# Fitting an antibody Fv to an acidic face of TsaE

How do you bind a surface crowded with carboxylates and broken up by a few hydrophobic patches? Covering the patches strips water from nearby acids, which then need other partners. That was the problem at this site on TsaE, a tRNA threonylcarbamoyladenosine biosynthesis protein from Eubacteriales.

Target sequence: MKREIVSHCAADTEKAAFEFGKTLKAGDAVLYEGDLGAGKTTFTKGLARALGVDDVVTSPTFALVNEYSGKIPLFHFDLYRIETFDDLYAIGFFDYLERGGIIAAEWSENIPALFEELNDGNRAVYSVRIEKTGDNDRKILISSEEYL

Starting Fv: VH: DVQLQESGPSLVKPSQTLSLTCSVTGDTSFLNYWSWIRKFPGNRLEYMGYVYNSGKTYYNPSLKSRISITRDTSKNQYYLDLNSVTTEDTATYYCANGVFRYWGQGTLVTVSA VL: DIVLTQSPATLSVTPGNSVSLSCRASQSIYTLLHWYQQKSHESPRLLIKAATRLFSGIPSRFSGSGSGTDFTLSINSVETEDFGMYFCQQTANLPYTFGGGTKLEIK

Every structure and effect here came from computer prediction, not measurement. H: and L: mark the binder's heavy and light chains, and unprefixed residues are the target's. Numbering is sequential along each chain. Each variant was built on, and compared with, the incumbent, the best design so far.

## L:Asn93Tyr

Predicted binding for L:Asn93Tyr was far weaker than for the starting design, which stayed the incumbent. The CDR-L3 asparagine had rested against Thr84. An aromatic ring may have been too bulky there, but the variant gave no reliable pose to check.

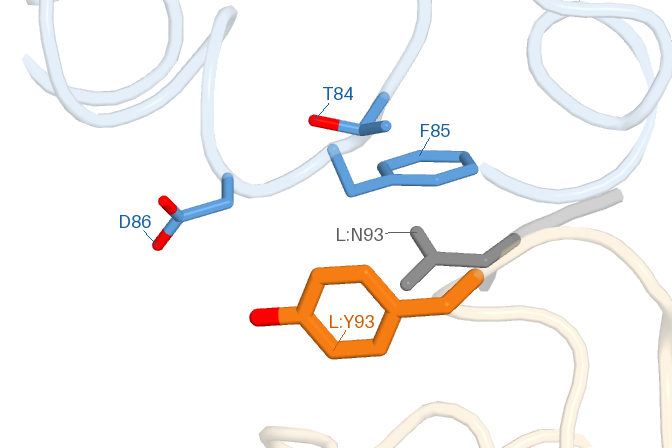
L:Asn93Tyr near Thr84, Phe85 and Asp86, with the old side chain gray, the new one orange and target residues blue. Dashes in these pictures mark polar contacts in a single prediction; a bond that most other predictions lack is treated as absent in the text.

## H:Phe30Ile

H:Phe30Ile had no net effect on modelled binding and was dropped. In CDR-H1, isoleucine kept the ring's contacts with Ser144 and Glu145 and added Phe115 and Ser143, while light-chain contacts were reshuffled. Either hydrophobic shape apparently served.

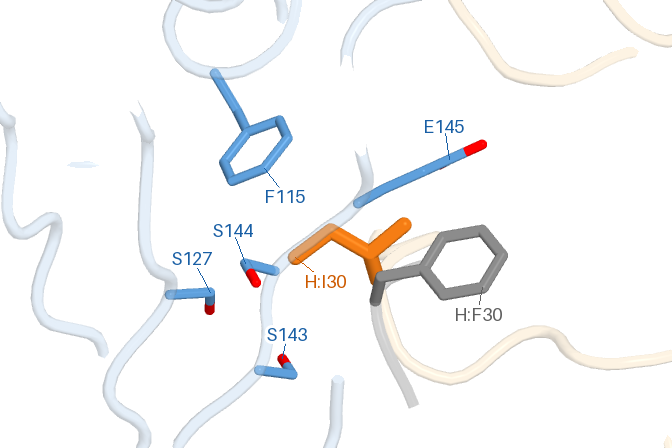
H:Phe30Ile beside Phe115, Ser143, Ser144 and Glu145.

## H:Tyr50Gln + L:Leu54Ile

This pair was expected to bind much more weakly and was discarded. No dependable pose emerged. H:Tyr50 in CDR-H2 had lain against Pro112, whereas L:Leu54 in CDR-L2 had no consistent contact. Aromatic rings pack well on proline, so I suspect the tyrosine loss, though it was never isolated.

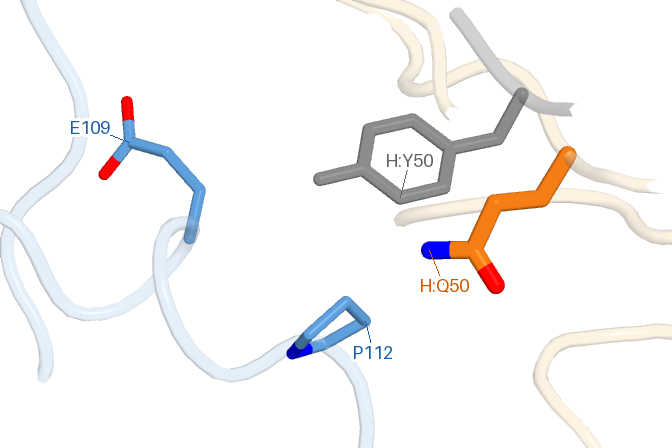
H:Tyr50Gln with Glu109 and Pro112.

## L:Thr91Ser

By the model's account, L:Thr91Ser likely left binding unchanged, and it was not kept. Both side chains only grazed Phe85 and Ala113 from CDR-L3, suggesting that threonine's methyl contributed little.

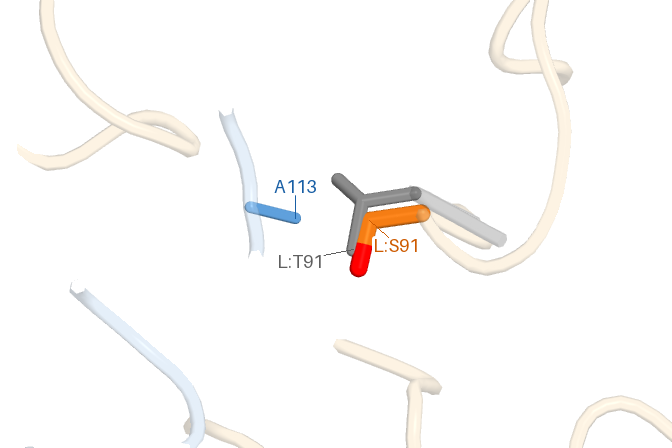
L:Thr91Ser next to Ala113.

## H:Tyr52Phe + H:Arg101Asn + L:Thr31Val

Under these mutations, predicted affinity fell steeply, and the incumbent stood. H:Tyr52 in CDR-H2 had touched Glu33, Glu109 and Pro112, H:Arg101 in CDR-H3 had paired with Glu145 and leaned on Leu148, and L:Thr31 in CDR-L1 had brushed Glu117. Losing the arginine's salt bridge was a plausible cause, but three changes and an uncertain pose left that open.

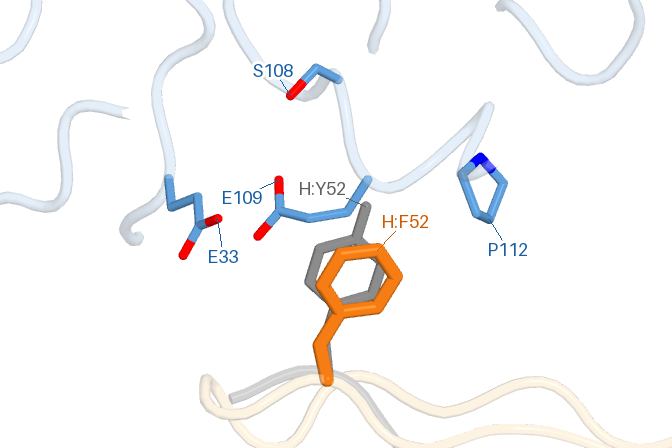
H:Tyr52Phe among Glu33, Glu109 and Pro112.

## L:Thr31Asp

The model returned improved binding for L:Thr31Asp, which became the incumbent. Oddly, a glancing contact gave way to a negative charge near Glu117. However, L:Arg53 in CDR-L2 gained a salt bridge to Glu117 and a hydrogen bond to its backbone, while H:Val99 lost Ala113. The aspartate may have helped position that arginine, outweighing the repulsion.

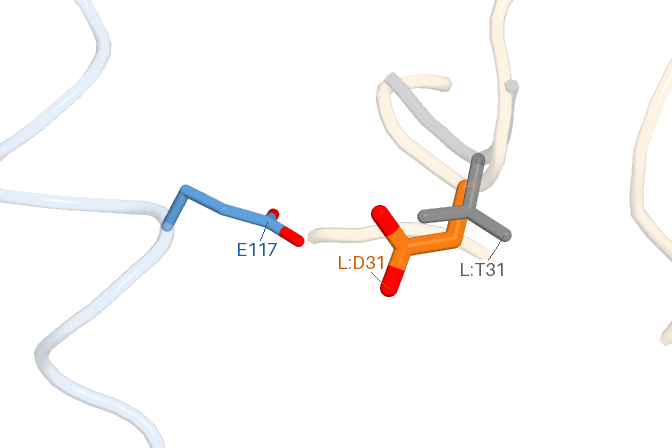
L:Thr31Asp beside Glu117.

## L:Leu32Phe

Computed binding for L:Leu32Phe was far below the incumbent's, so leucine stayed. The CDR-L1 ring kept leucine's contacts with Phe85 and Glu117 and added Tyr89 and Phe94, but L:Tyr30 came off Phe85. The extra bulk perhaps crowded a useful neighbor.

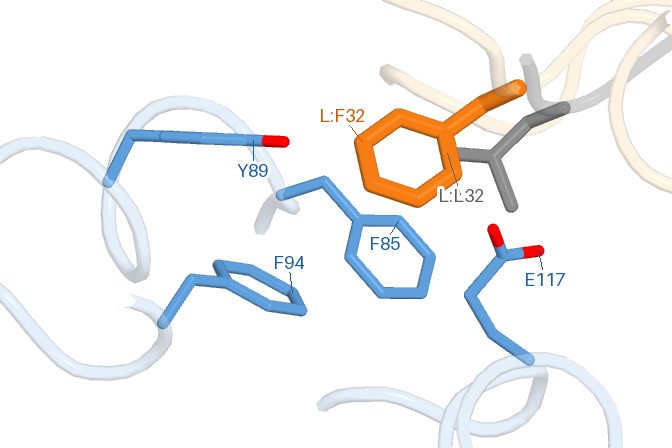
L:Leu32Phe with Phe85, Tyr89, Phe94 and Glu117.

## L:Lys49Arg

L:Lys49Arg brought no net change in predicted binding and was set aside. This framework position kept its Glu116 salt bridge and added hydrogen bonds to the backbone of Glu116 and Asn119. Those bonds may merely have replaced bonds to water.

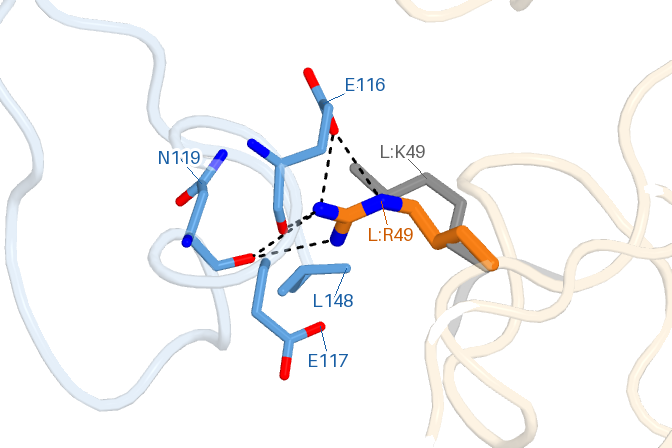
L:Lys49Arg near Glu116, Glu117 and Asn119.

## H:Asn32Arg + L:Leu32Val

There was reason to expect stronger binding from this pair, and both mutations were carried forward. In CDR-H1, arginine turned asparagine's hydrogen bond with Glu33 into a salt bridge and lay against Phe115. The smaller L:Val32 kept Phe85 but released Glu117, and L:Ala92 gained contact with Phe85. Better charge pairing, a roomier fit, or both could have helped.

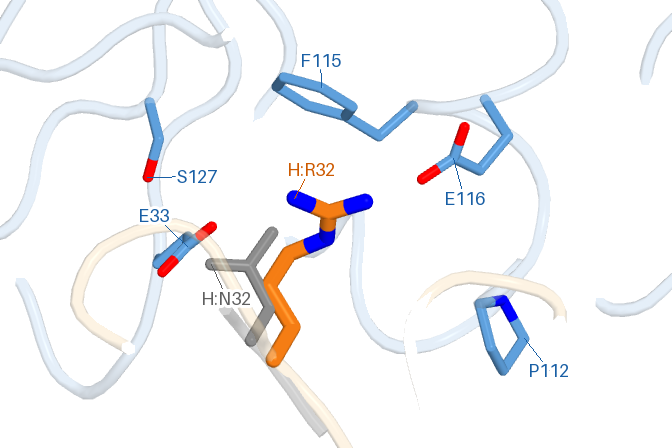
H:Asn32Arg with Glu33, Phe115 and Glu116.

## H:Val99Ser + L:Lys49Arg + L:Phe55Leu

According to the model, this trio likely enhanced binding, and it became the incumbent. H:Ser99 in CDR-H3 still touched Glu116, L:Leu55 in CDR-L2 still touched Leu148, and L:Arg49 rested on Glu116 without lysine's salt bridge. Meanwhile, H:Arg32 gained a bridge to Glu116, and H:Lys56 engaged Glu109.

A small polar serine may have suited these acidic surroundings better than valine. L:Lys49Arg had been neutral alone on an earlier incumbent, but the credit here could not be divided.

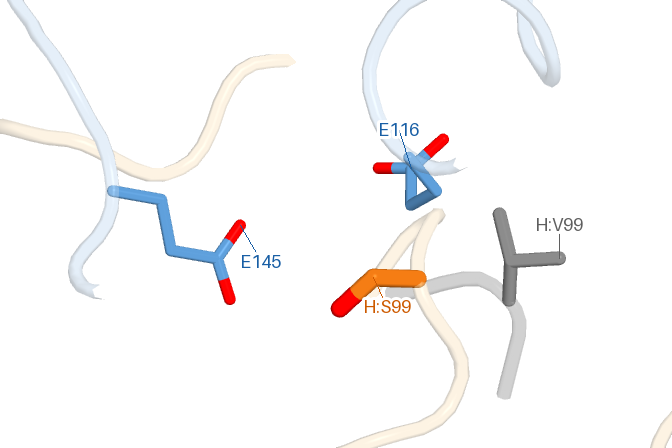
H:Val99Ser near Glu116 and Glu145.

## H:Tyr52Ser + H:Ser99His + L:Tyr30Gly

With these mutations, computed affinity dropped sharply, and none was kept. The Fv could not be placed reliably. H:Tyr52 had covered Glu109 and Pro112, and L:Tyr30 in CDR-L1 had covered Phe85, Asp86 and Tyr89. Removing either ring, or pushing histidine against Glu116, might have done the damage.

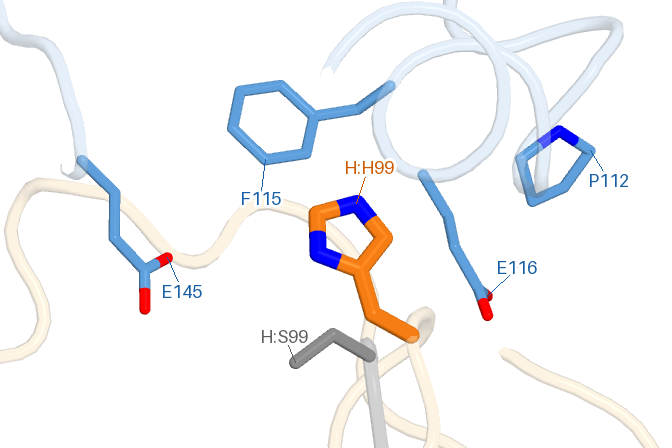
H:Ser99His among Pro112, Phe115, Glu116 and Glu145.

## H:Arg32Ser + L:Asp31Asn + L:Ser56Phe

The prediction for this combination was impaired binding, so the incumbent held. H:Ser32 offered only a hydrogen bond to Glu33, giving up arginine's salt bridges and Phe115 contact. L:Phe56 in CDR-L2 lost serine's contact with Leu148. L:Asn31 replaced a like-charge approach to Glu117 with a hydrogen bond, and L:Arg49 paired with Glu116, but these apparently did not compensate.

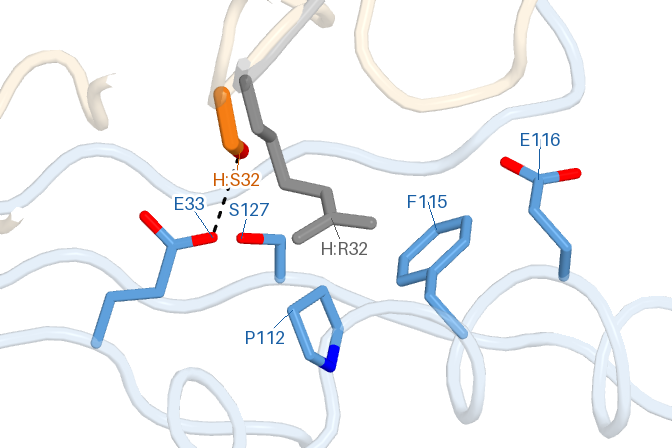
H:Arg32Ser with Glu33, Phe115 and Glu116.

## L:Tyr30Leu

Modelled binding for L:Tyr30Leu was weaker than the incumbent's, and tyrosine was retained. Leucine still reached Phe85 but lost Tyr89 and Asp86, including the hydrogen bond to that acid. Hydrophobicity alone seemed a poor substitute for a ring bearing a hydroxyl.

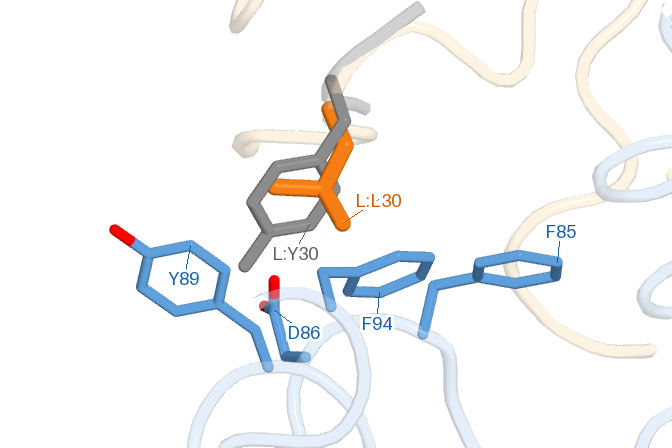
L:Tyr30Leu beside Phe85, Asp86 and Tyr89.

## H:Ser99Asn

H:Ser99Asn led to a large predicted loss of binding and was rejected. Asparagine kept the Glu116 contact and even added a hydrogen bond to Glu145, so the contacts did not explain the result.

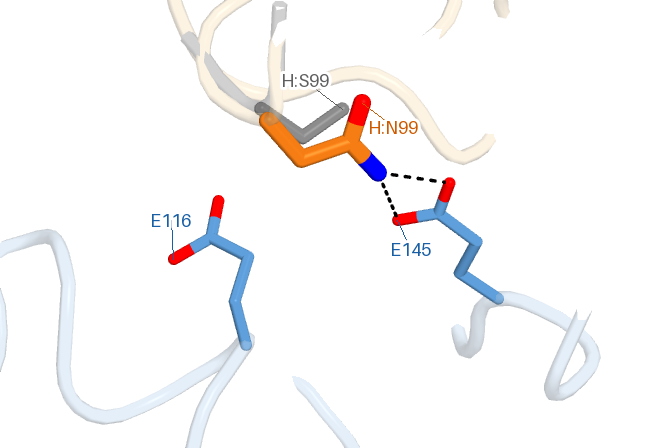
H:Ser99Asn with Glu116 and Glu145.

## H:Arg101Tyr + L:Asp31Gly

Much weaker binding was expected from this pair, leaving the incumbent in place. H:Tyr101 kept Leu148 but forfeited the Glu145 salt bridge. L:Gly31 had no stable contact, and L:Arg53 lost its bond to the Glu117 backbone, although L:Arg49 gained a salt bridge to that residue. Either mutation could have been responsible.

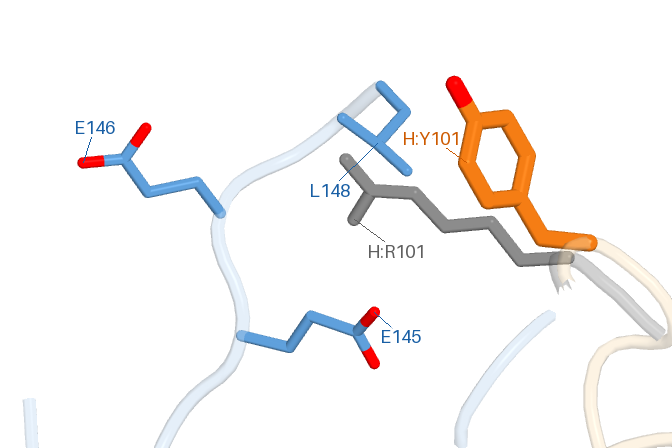
H:Arg101Tyr near Glu145, Glu146 and Leu148.

## L:Ser56His

The model suggested that L:Ser56His likely had no effect on binding, so serine stayed. Both residues touched Leu148, and the imidazole found no additional partner.

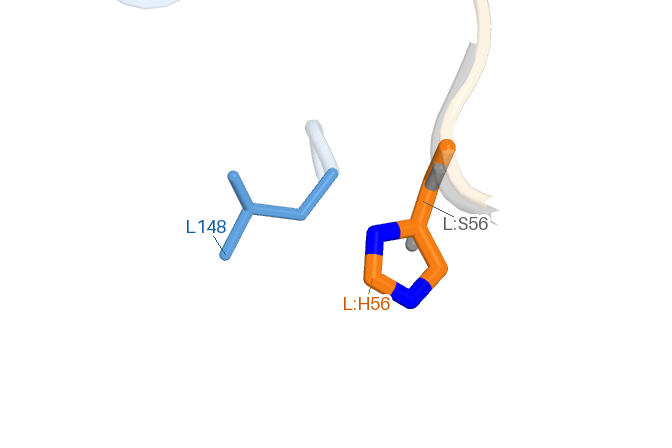
L:Ser56His next to Leu148.

## The final design and what TsaE wants

The best design carried H:Asn32Arg + H:Val99Ser + L:Thr31Asp + L:Leu32Val + L:Lys49Arg + L:Phe55Leu. It was predicted to bind far better than the start, with a confidently modelled interface.

Final Fv: VH: DVQLQESGPSLVKPSQTLSLTCSVTGDTSFLRYWSWIRKFPGNRLEYMGYVYNSGKTYYNPSLKSRISITRDTSKNQYYLDLNSVTTEDTATYYCANGSFRYWGQGTLVTVSA VL: DIVLTQSPATLSVTPGNSVSLSCRASQSIYDVLHWYQQKSHESPRLLIRAATRLLSGIPSRFSGSGSGTDFTLSINSVETEDFGMYFCQQTANLPYTFGGGTKLEIK

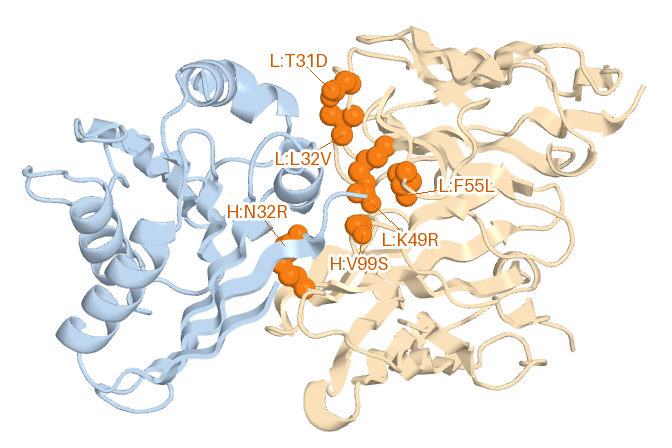
The final complex, with the target pale blue, the binder pale orange and side chains differing from the start as orange spheres.

The predictions favored long cationic side chains facing the acids: H:Arg32 at Glu33 and Glu116, H:Arg101 at Glu145, and L:Arg53 at Glu117. That reading rested on contacts and combined mutations, since none was varied alone. Charge matching had an exception in L:Asp31, which was favored over threonine despite sitting near Glu117.

On the hydrophobic patches, the favored designs kept tyrosines: L:Tyr30 across Phe85, Asp86 and Tyr89, and H:Tyr33, H:Tyr50 and H:Tyr52 around Pro112. They also carried compact residues at L:Val32 and H:Ser99.

The predictions argued against aromatic replacements at L:32 and L:93, asparagine at H:99, leucine at L:30, and combinations that removed interface tyrosines or arginines. Extra contacts alone were a poor guide, as several variants gained them with no predicted benefit.